# Design review: a minibinder for a Sphingomonas TonB C-terminal domain-containing protein

The target is a TonB C-terminal domain-containing protein from Sphingomonas.

Target sequence: MIALFLALQAAASVVAPPTDWSALPPLRLSTTPDYPALMTQFVHDEVAAGRCAAPPAVAGKVSIKVDMVVLISPSGDTLRIVPKAINCPTVEQFAAGVVQKAARGNLAGAPPASDSWYRTGMTLSW

Starting binder sequence: SAMARLERAARREQRELTRLVMETKRRNGGEVTAADAEGFKQRIRDFLDEHAAVMTPQDADRLEGAFLLTVFMALFLLD

A model of the two together, with the target as the first chain:
């Protein structure tokens, strides 16, 4: 196995993510980012190349959802982001990067009193 | 070892791909043309062809995905 994916994560936190994500508060952003349509092209191409297996179409649409959890500091910084493993490593890393960029300087409300986990995700359909 | 040399070459190629995407974006006022995108993909194919003898097909496929991820992160996530 080539270690190139692991080298792309520059500062992995040692704090383990929660095992139950359903009780976490949603990550709320001050402005809603506009995701360009070309972002779905990457995911579509990974499916077409066979590096990602998409679920069967529902109502004629194929969708891939990347759920993730984000550790936020009292200063509002993202300390860690962990995508749910869906056997699509490139798509998981891309989605985590998109959310990390969208959250930078963009959190709604007061940051938490201590390092706290939040739930978020990204869905791409075509 | 051959694998260690491949890993060093691949890290260099990722840095070069990032630099090329960012330079192209600067020249084009933040955009990348279809011809530019094909050029990045061709560069990836050339790298994989150059190193094919030291990779399994599975390793080559995973490296292709990593290089494409690098390009798309530079396109959309870096300033």
């Amino acid at each position: 196995m080539i270690a190139l994916f692991l080298a792309l994560q520059a500062a992995a936190s040692v704090v383990a993510p929660p095992t139950d994500w359903s009780a976490l508060p949603p990550l709320r952003l001050s402005t809603t980012p506009d995701y360009p349509a070309l972002m779905t092209q990457f995911v579509h191409d990974e499916v077409a190349a066979g590096r990602c297996a998409a679920p069967p179409a529902v109502a004629g649409k194929v969708s891939i959802k990347v759920d993730m959890v984000v550790l936020i500091s009292p200063s509002g910084d993202t300390l860690r982001i962990v995508p749910k493993a869906i056997n699509c490593p490139t798509v998981e890393q891309f989605a985590a990067g998109v959310v990390q960029k969208a959250a930078r300087g963009n959190l709604a409300g007061a940051p938490p009193a201590s390092d706290s986990w939040y739930r978020t995700g990204m869905t791409l359909s075509w | 070892s051959a694998m260690a040399r491949l890993e060093r070459a691949a890290r260099r190629e990722q840095r070069e791909l990032t630099r090329l995407v960012m330079e192209t974006k600067r020249r084009n006022g933040g955009e990348v043309t279809a011809a530019d995108a094909e050029g990045f993909k061709q560069r990836i194919r050339d790298f994989l062809d150059e190193h094919a003898a030291v990779m399994t097909p599975q390793d080559a496929d995973r490296l292709e995905g990593a290089f494409l991820l690098t390009v798309f992160m530079a396109l959309f996530l870096l300033d």

None of these binders has been made or assayed, so every structure and binding effect described here is a prediction.

## The charged residues: target D45 and R51

The first variant carries K41I in binder helix 2, where the lysine only grazes target D45. The swap is predicted to diminish binding, and the starting design remains the parent sequence. Isoleucine finds no lasting partner, and the binder shifts, bringing its L63 against target I2. Even a loosely placed positive charge near D45 may help orient the binder.

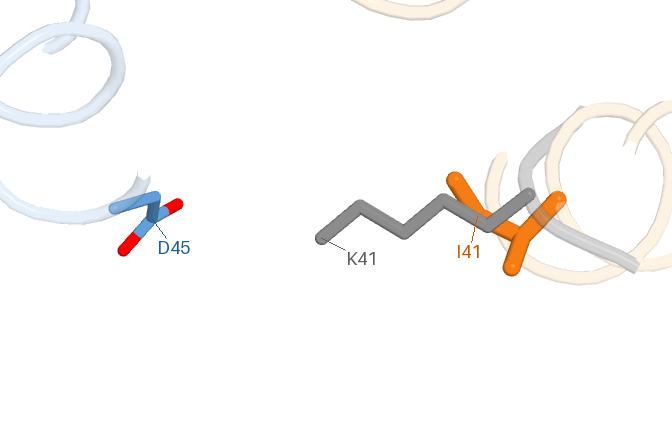
K41I beside target D45, with the old side chain in gray, the new one in orange and the target in blue. Dashes in these pictures mark polar contacts in a single prediction; the description keeps to bonds found in a majority of the models.

D61S+R62E changes two neighbors in binder helix 3: D61 forms a salt bridge with target R51, while R62 has no stable contact. Predicted binding is stronger, and both swaps enter the parent sequence. Binder S61 hydrogen-bonds to target R51, including through the backbone, and binder F72 gains target L38. A small hydroxyl may suit this arginine, but the charge reversal at 62 could also contribute, and the two cannot be separated.

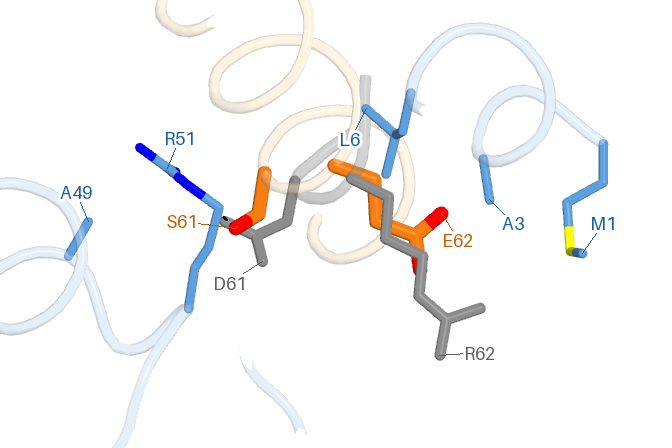
D61S+R62E with target M1, A3, L6, A49 and R51.

## The hydrophobic face around target L38 and F42

L75I alters a helix 3 leucine that just brushes target L38. The predicted effect is positive, and the swap is carried forward. Isoleucine settles against L38, while binder L69 trades target F42 for T90 and binder D59 leaves target I2. Branching closer to the backbone probably puts nonpolar bulk where L38 can meet it.

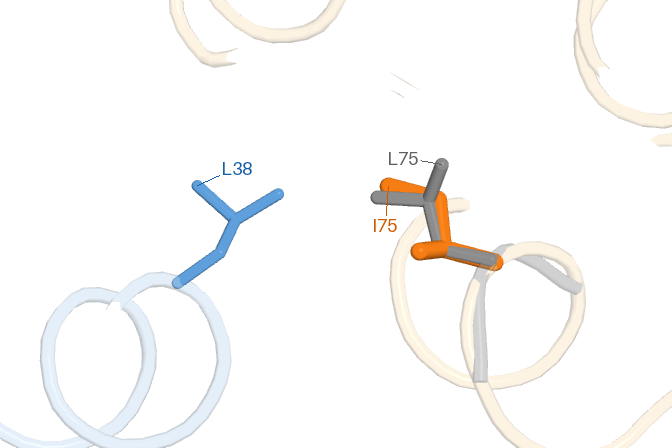
L75I next to target L38.

L68Y replaces a helix 3 residue in light contact with target F42, E46 and R51. Predicted binding is essentially unchanged, so the parent sequence keeps leucine. Tyrosine lies against target F42 and D45, and binder L69 moves from T90 back to F42. The larger ring seems to rearrange the packing without a net benefit.

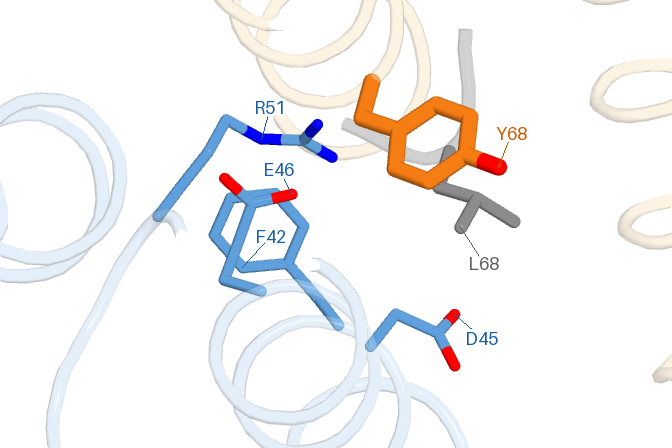
L68Y among target F42, D45, E46 and R51.

F72M removes a helix 3 ring that rests on target L38, F42 and F94. This is predicted to boost binding, and M72 joins the parent sequence. Methionine keeps those partners and also reaches target M39. Its flexible, unbranched chain likely follows this hydrophobic surface better than a rigid ring does.

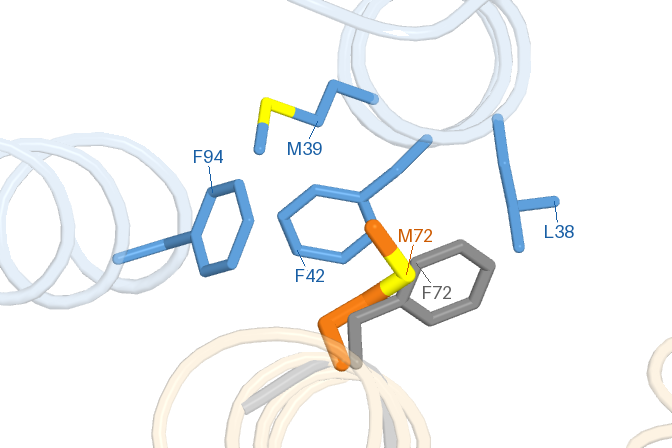
F72M with target L38, M39, F42 and F94.

M72E puts an acid in place of that methionine, which spans target L38, M39, F42 and F94. Predicted binding is weaker, and methionine stays. Glutamate holds only F42 and F94, and binder I75 loses target L38. Burying a carboxylate among nonpolar groups probably adds to the cost of the lost packing.

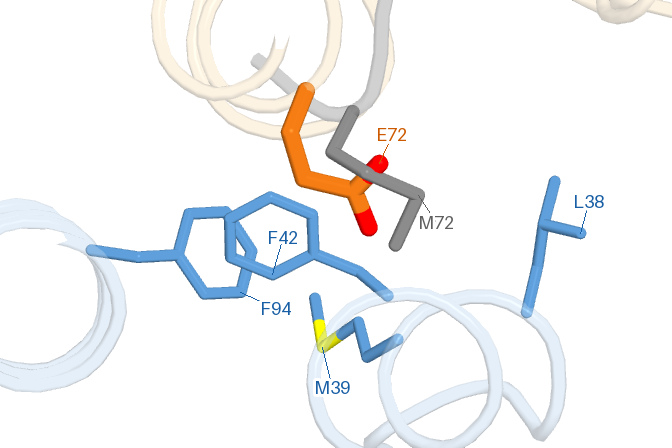
M72E facing target L38, M39, F42 and F94.

## An outlying binder loop and the surface around target F94

A53D adds a charge to a binder loop that makes no sustained contact with the target. The predicted effect is neutral, and the swap is not retained. Aspartate finds no partner either, as fits a position away from the interface.

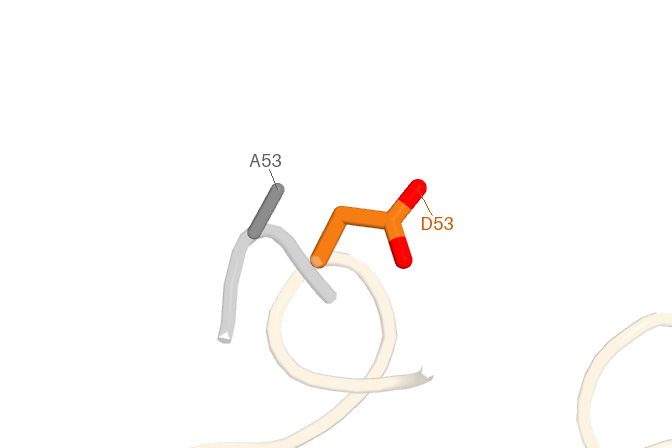
A53D, with no target residue near enough to draw.

L77M sits at the end of helix 3, where leucine meets target G97, V98 and K101. Predicted binding stays about level, leaving the parent sequence as it is. Methionine keeps these contacts and adds target F94, which binder M73 also reaches. However, binder L69 loses target T90 and binder M72 loses target M39, so the gains and losses may cancel.

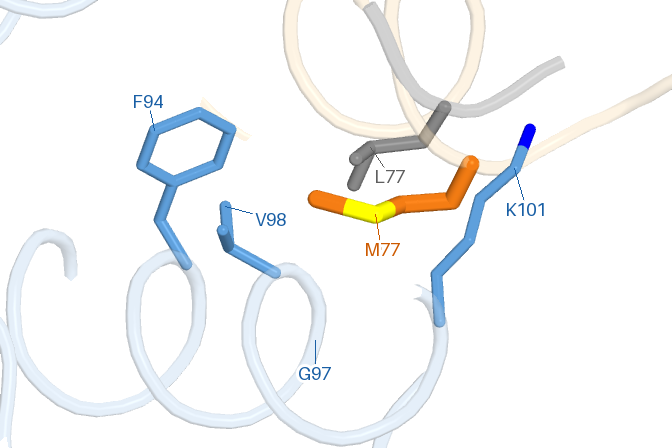
L77M with target F94, G97, V98 and K101.

E64L+L69R changes two helix 3 residues: E64 lies along target R51 and forms a salt bridge with it, and L69 touches target T90 and F94. The pair is predicted to diminish binding sharply and is dropped. No reliable bound arrangement emerges, so the new contacts cannot be described. Removing the salt bridge and pushing a charge toward F94 are both plausible causes, and their shares are unknown.

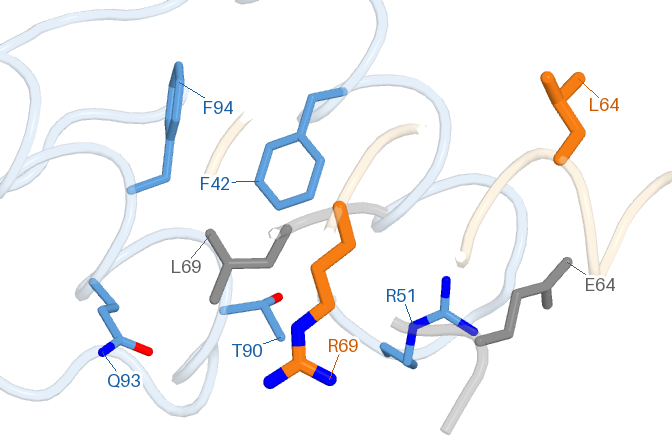
E64L+L69R with target F42, R51, T90, Q93 and F94.

L69Y changes only the leucine that touches target T90 and F94. The predicted effect is negative, so leucine remains. Tyrosine keeps F94 but meets Q93 instead of T90. The site appears to prefer a compact aliphatic group to a longer, polar-tipped one.

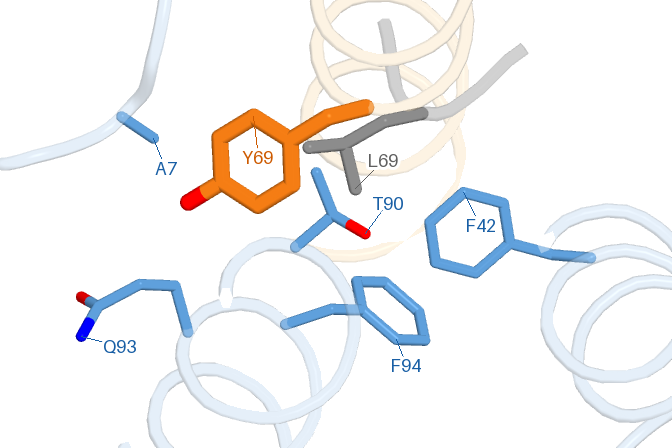
L69Y near target A7, F42, T90, Q93 and F94.

M72L returns to the binder methionine lying across target L38, M39, F42 and F94. Predicted binding is weaker than for the parent sequence, which stands. Leucine touches F42 and F94 but misses L38 and M39. Hydrophobicity alone seems insufficient when the side chain is shorter and branched.

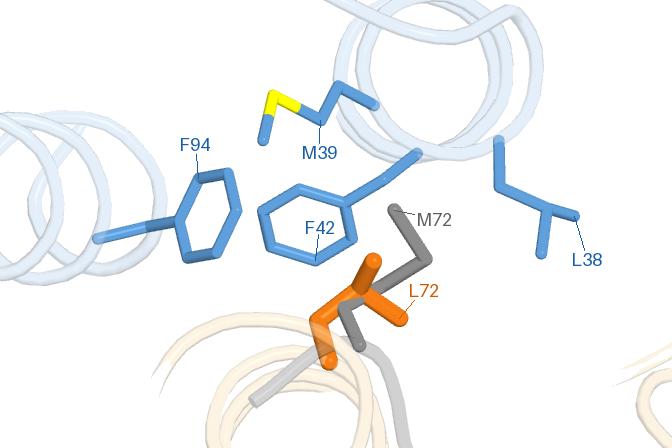
M72L beside target L38, M39, F42 and F94.

F76M+L78Q lies near the binder's C-terminus. F76 in helix 3 contacts target P36, L38, M39 and F94 and makes a backbone hydrogen bond to K101, while L78 in the following loop has no regular partner. The variant is predicted to diminish binding and is set aside. Binder M76 keeps everything except L38, binder M72 loses target M39, and binder M73 gains target F94. The broad ring may fill this patch better, although an effect of L78Q cannot be excluded.

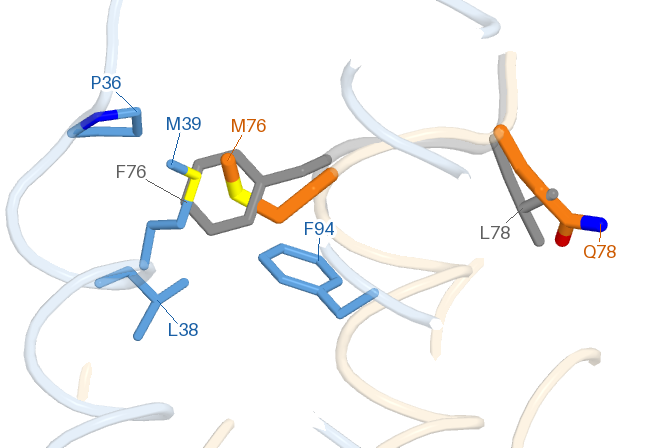
F76M+L78Q with target P36, L38, M39 and F94.

## Along binder helix 3, between target R51 and K101

In G65K+L77V, binder G65 starts out skimming target E46, R51 and T90, and binder L77 rests on target G97, V98 and K101. The predicted effect is negative, and neither swap is kept. Lysine lies against R51, binder S61 loses its hydrogen bonds to that arginine, and valine falls short of K101. Binder V32 gains target L38, and binder A37 and K41 gain target F42. Crowding at 65, shorter reach at 77, or both could be responsible.

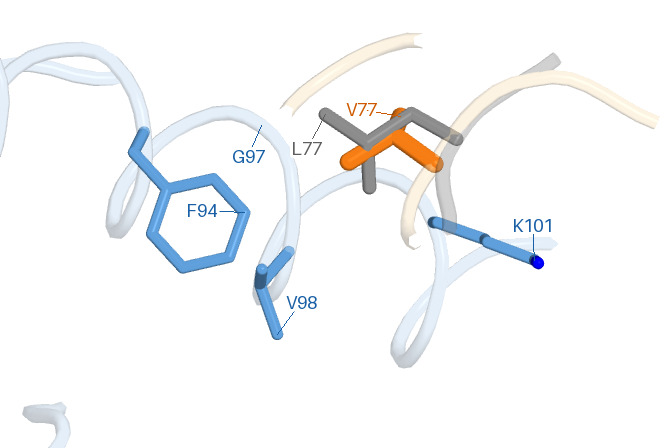
L77V with target F94, G97, V98 and K101.

A66N replaces a helix 3 alanine in marginal contact with target T90. Predicted binding is much the same, and the parent sequence retains alanine. Asparagine is just as loosely engaged with T90, suggesting that it has room there but little to gain.

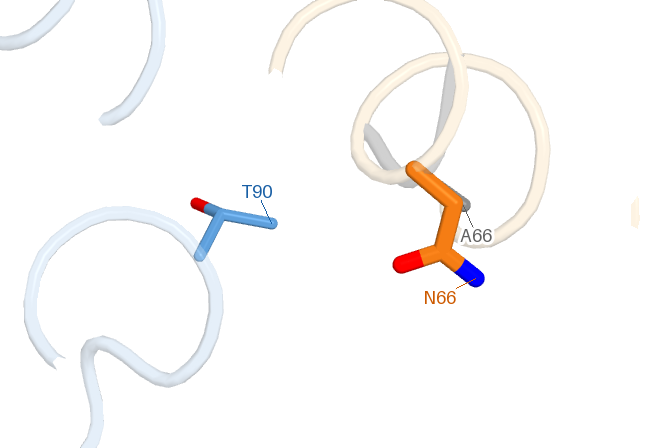
A66N next to target T90.

M72A trims the side chain covering target L38, M39, F42 and F94 to a methyl group. This is predicted to diminish binding and is not adopted. Alanine retains only F42 and F94, and binder I75 slips off target L38. New contacts elsewhere, including binder M3 with target I2 and binder R11 with target F5, apparently do not make up for the underfilled site.

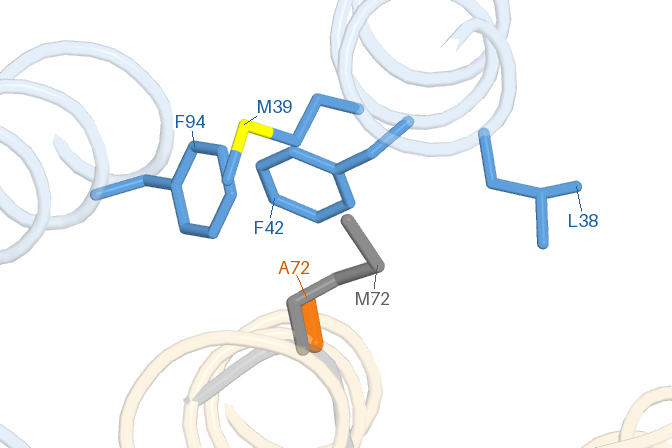
M72A opposite target L38, M39, F42 and F94.

M72W instead enlarges the residue that meets target L38, M39, F42 and F94. Predicted binding is far weaker, so methionine stays again. Tryptophan contacts L38 and F42 but loses M39 and F94, and binder I75 parts from L38. The rigid indole is probably too bulky to seat where methionine does.

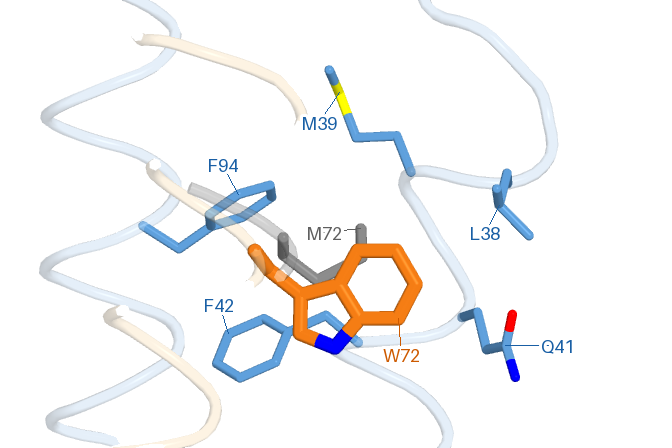
M72W among target L38, M39, Q41, F42 and F94.

G65Q adds a side chain to the binder glycine that lightly touches target E46, R51 and T90. The predicted effect is negative, and glycine is kept. Glutamine only brushes target R51, P89 and T90, while binder S61 loses its hydrogen bonds to R51 and binder L69 leaves T90. Binder V32, A37 and K41 gain the same contacts as in G65K+L77V, which suggests that a long side chain at 65 tilts the binder.

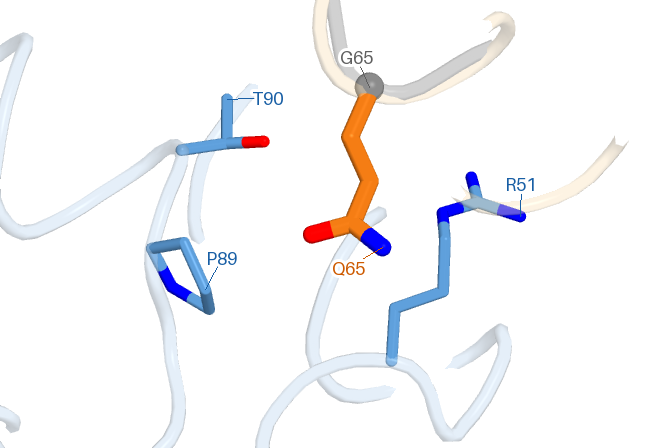
G65Q with target R51, P89 and T90, showing the old binder laid onto the new pose.

## The whole interface

The best design in the series carries D61S+R62E+F72M+L75I. Its predicted binding is far stronger than that of the starting design, and its interface is modelled with confidence.

Best binder sequence: SAMARLERAARREQRELTRLVMETKRRNGGEVTAADAEGFKQRIRDFLDEHAAVMTPQDASELEGAFLLTVMMAIFLLD

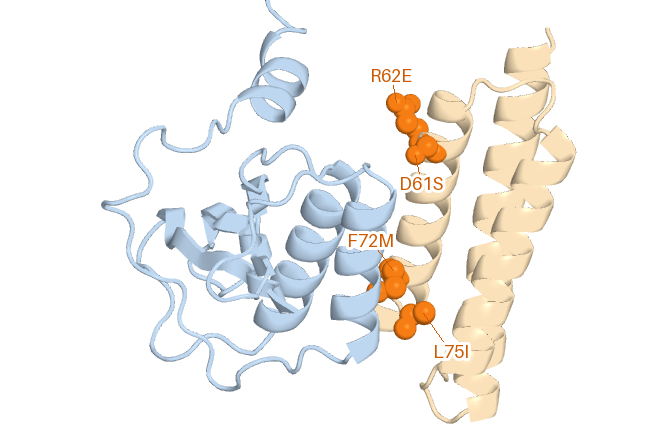
The whole complex, with the target in pale blue, the binder in pale orange and the side chains changed by D61S+R62E+F72M+L75I as orange spheres.

The predictions favor a binder helix that lays closely fitted nonpolar side chains across target L38, M39, F42 and F94. At binder position 72 they favor long, flexible methionine over phenylalanine, leucine, alanine, glutamate and especially tryptophan. Around it, they favor β-branched I75 against target L38 and compact L69 against target T90 and F94. Binder F76 covers the patch at target P36, and leucine or methionine at 77 reaches target G97, V98 and K101, although the evidence against smaller residues at 76 and 77 comes only from paired swaps.

Polar contacts border this core in the model. Binder S61 and E64 hold target R51 through hydrogen bonds and a salt bridge, binder K41 pairs with target D45, and binder D79 pairs with target K101. Binder positions 53, 66 and 68 tolerate the swaps tried, with no predicted gain. The predictions argue against a long side chain at 65, a hydrophobic replacement for K41, charge or excess bulk at 72, and removing the acid at 64 while placing a charge at 69.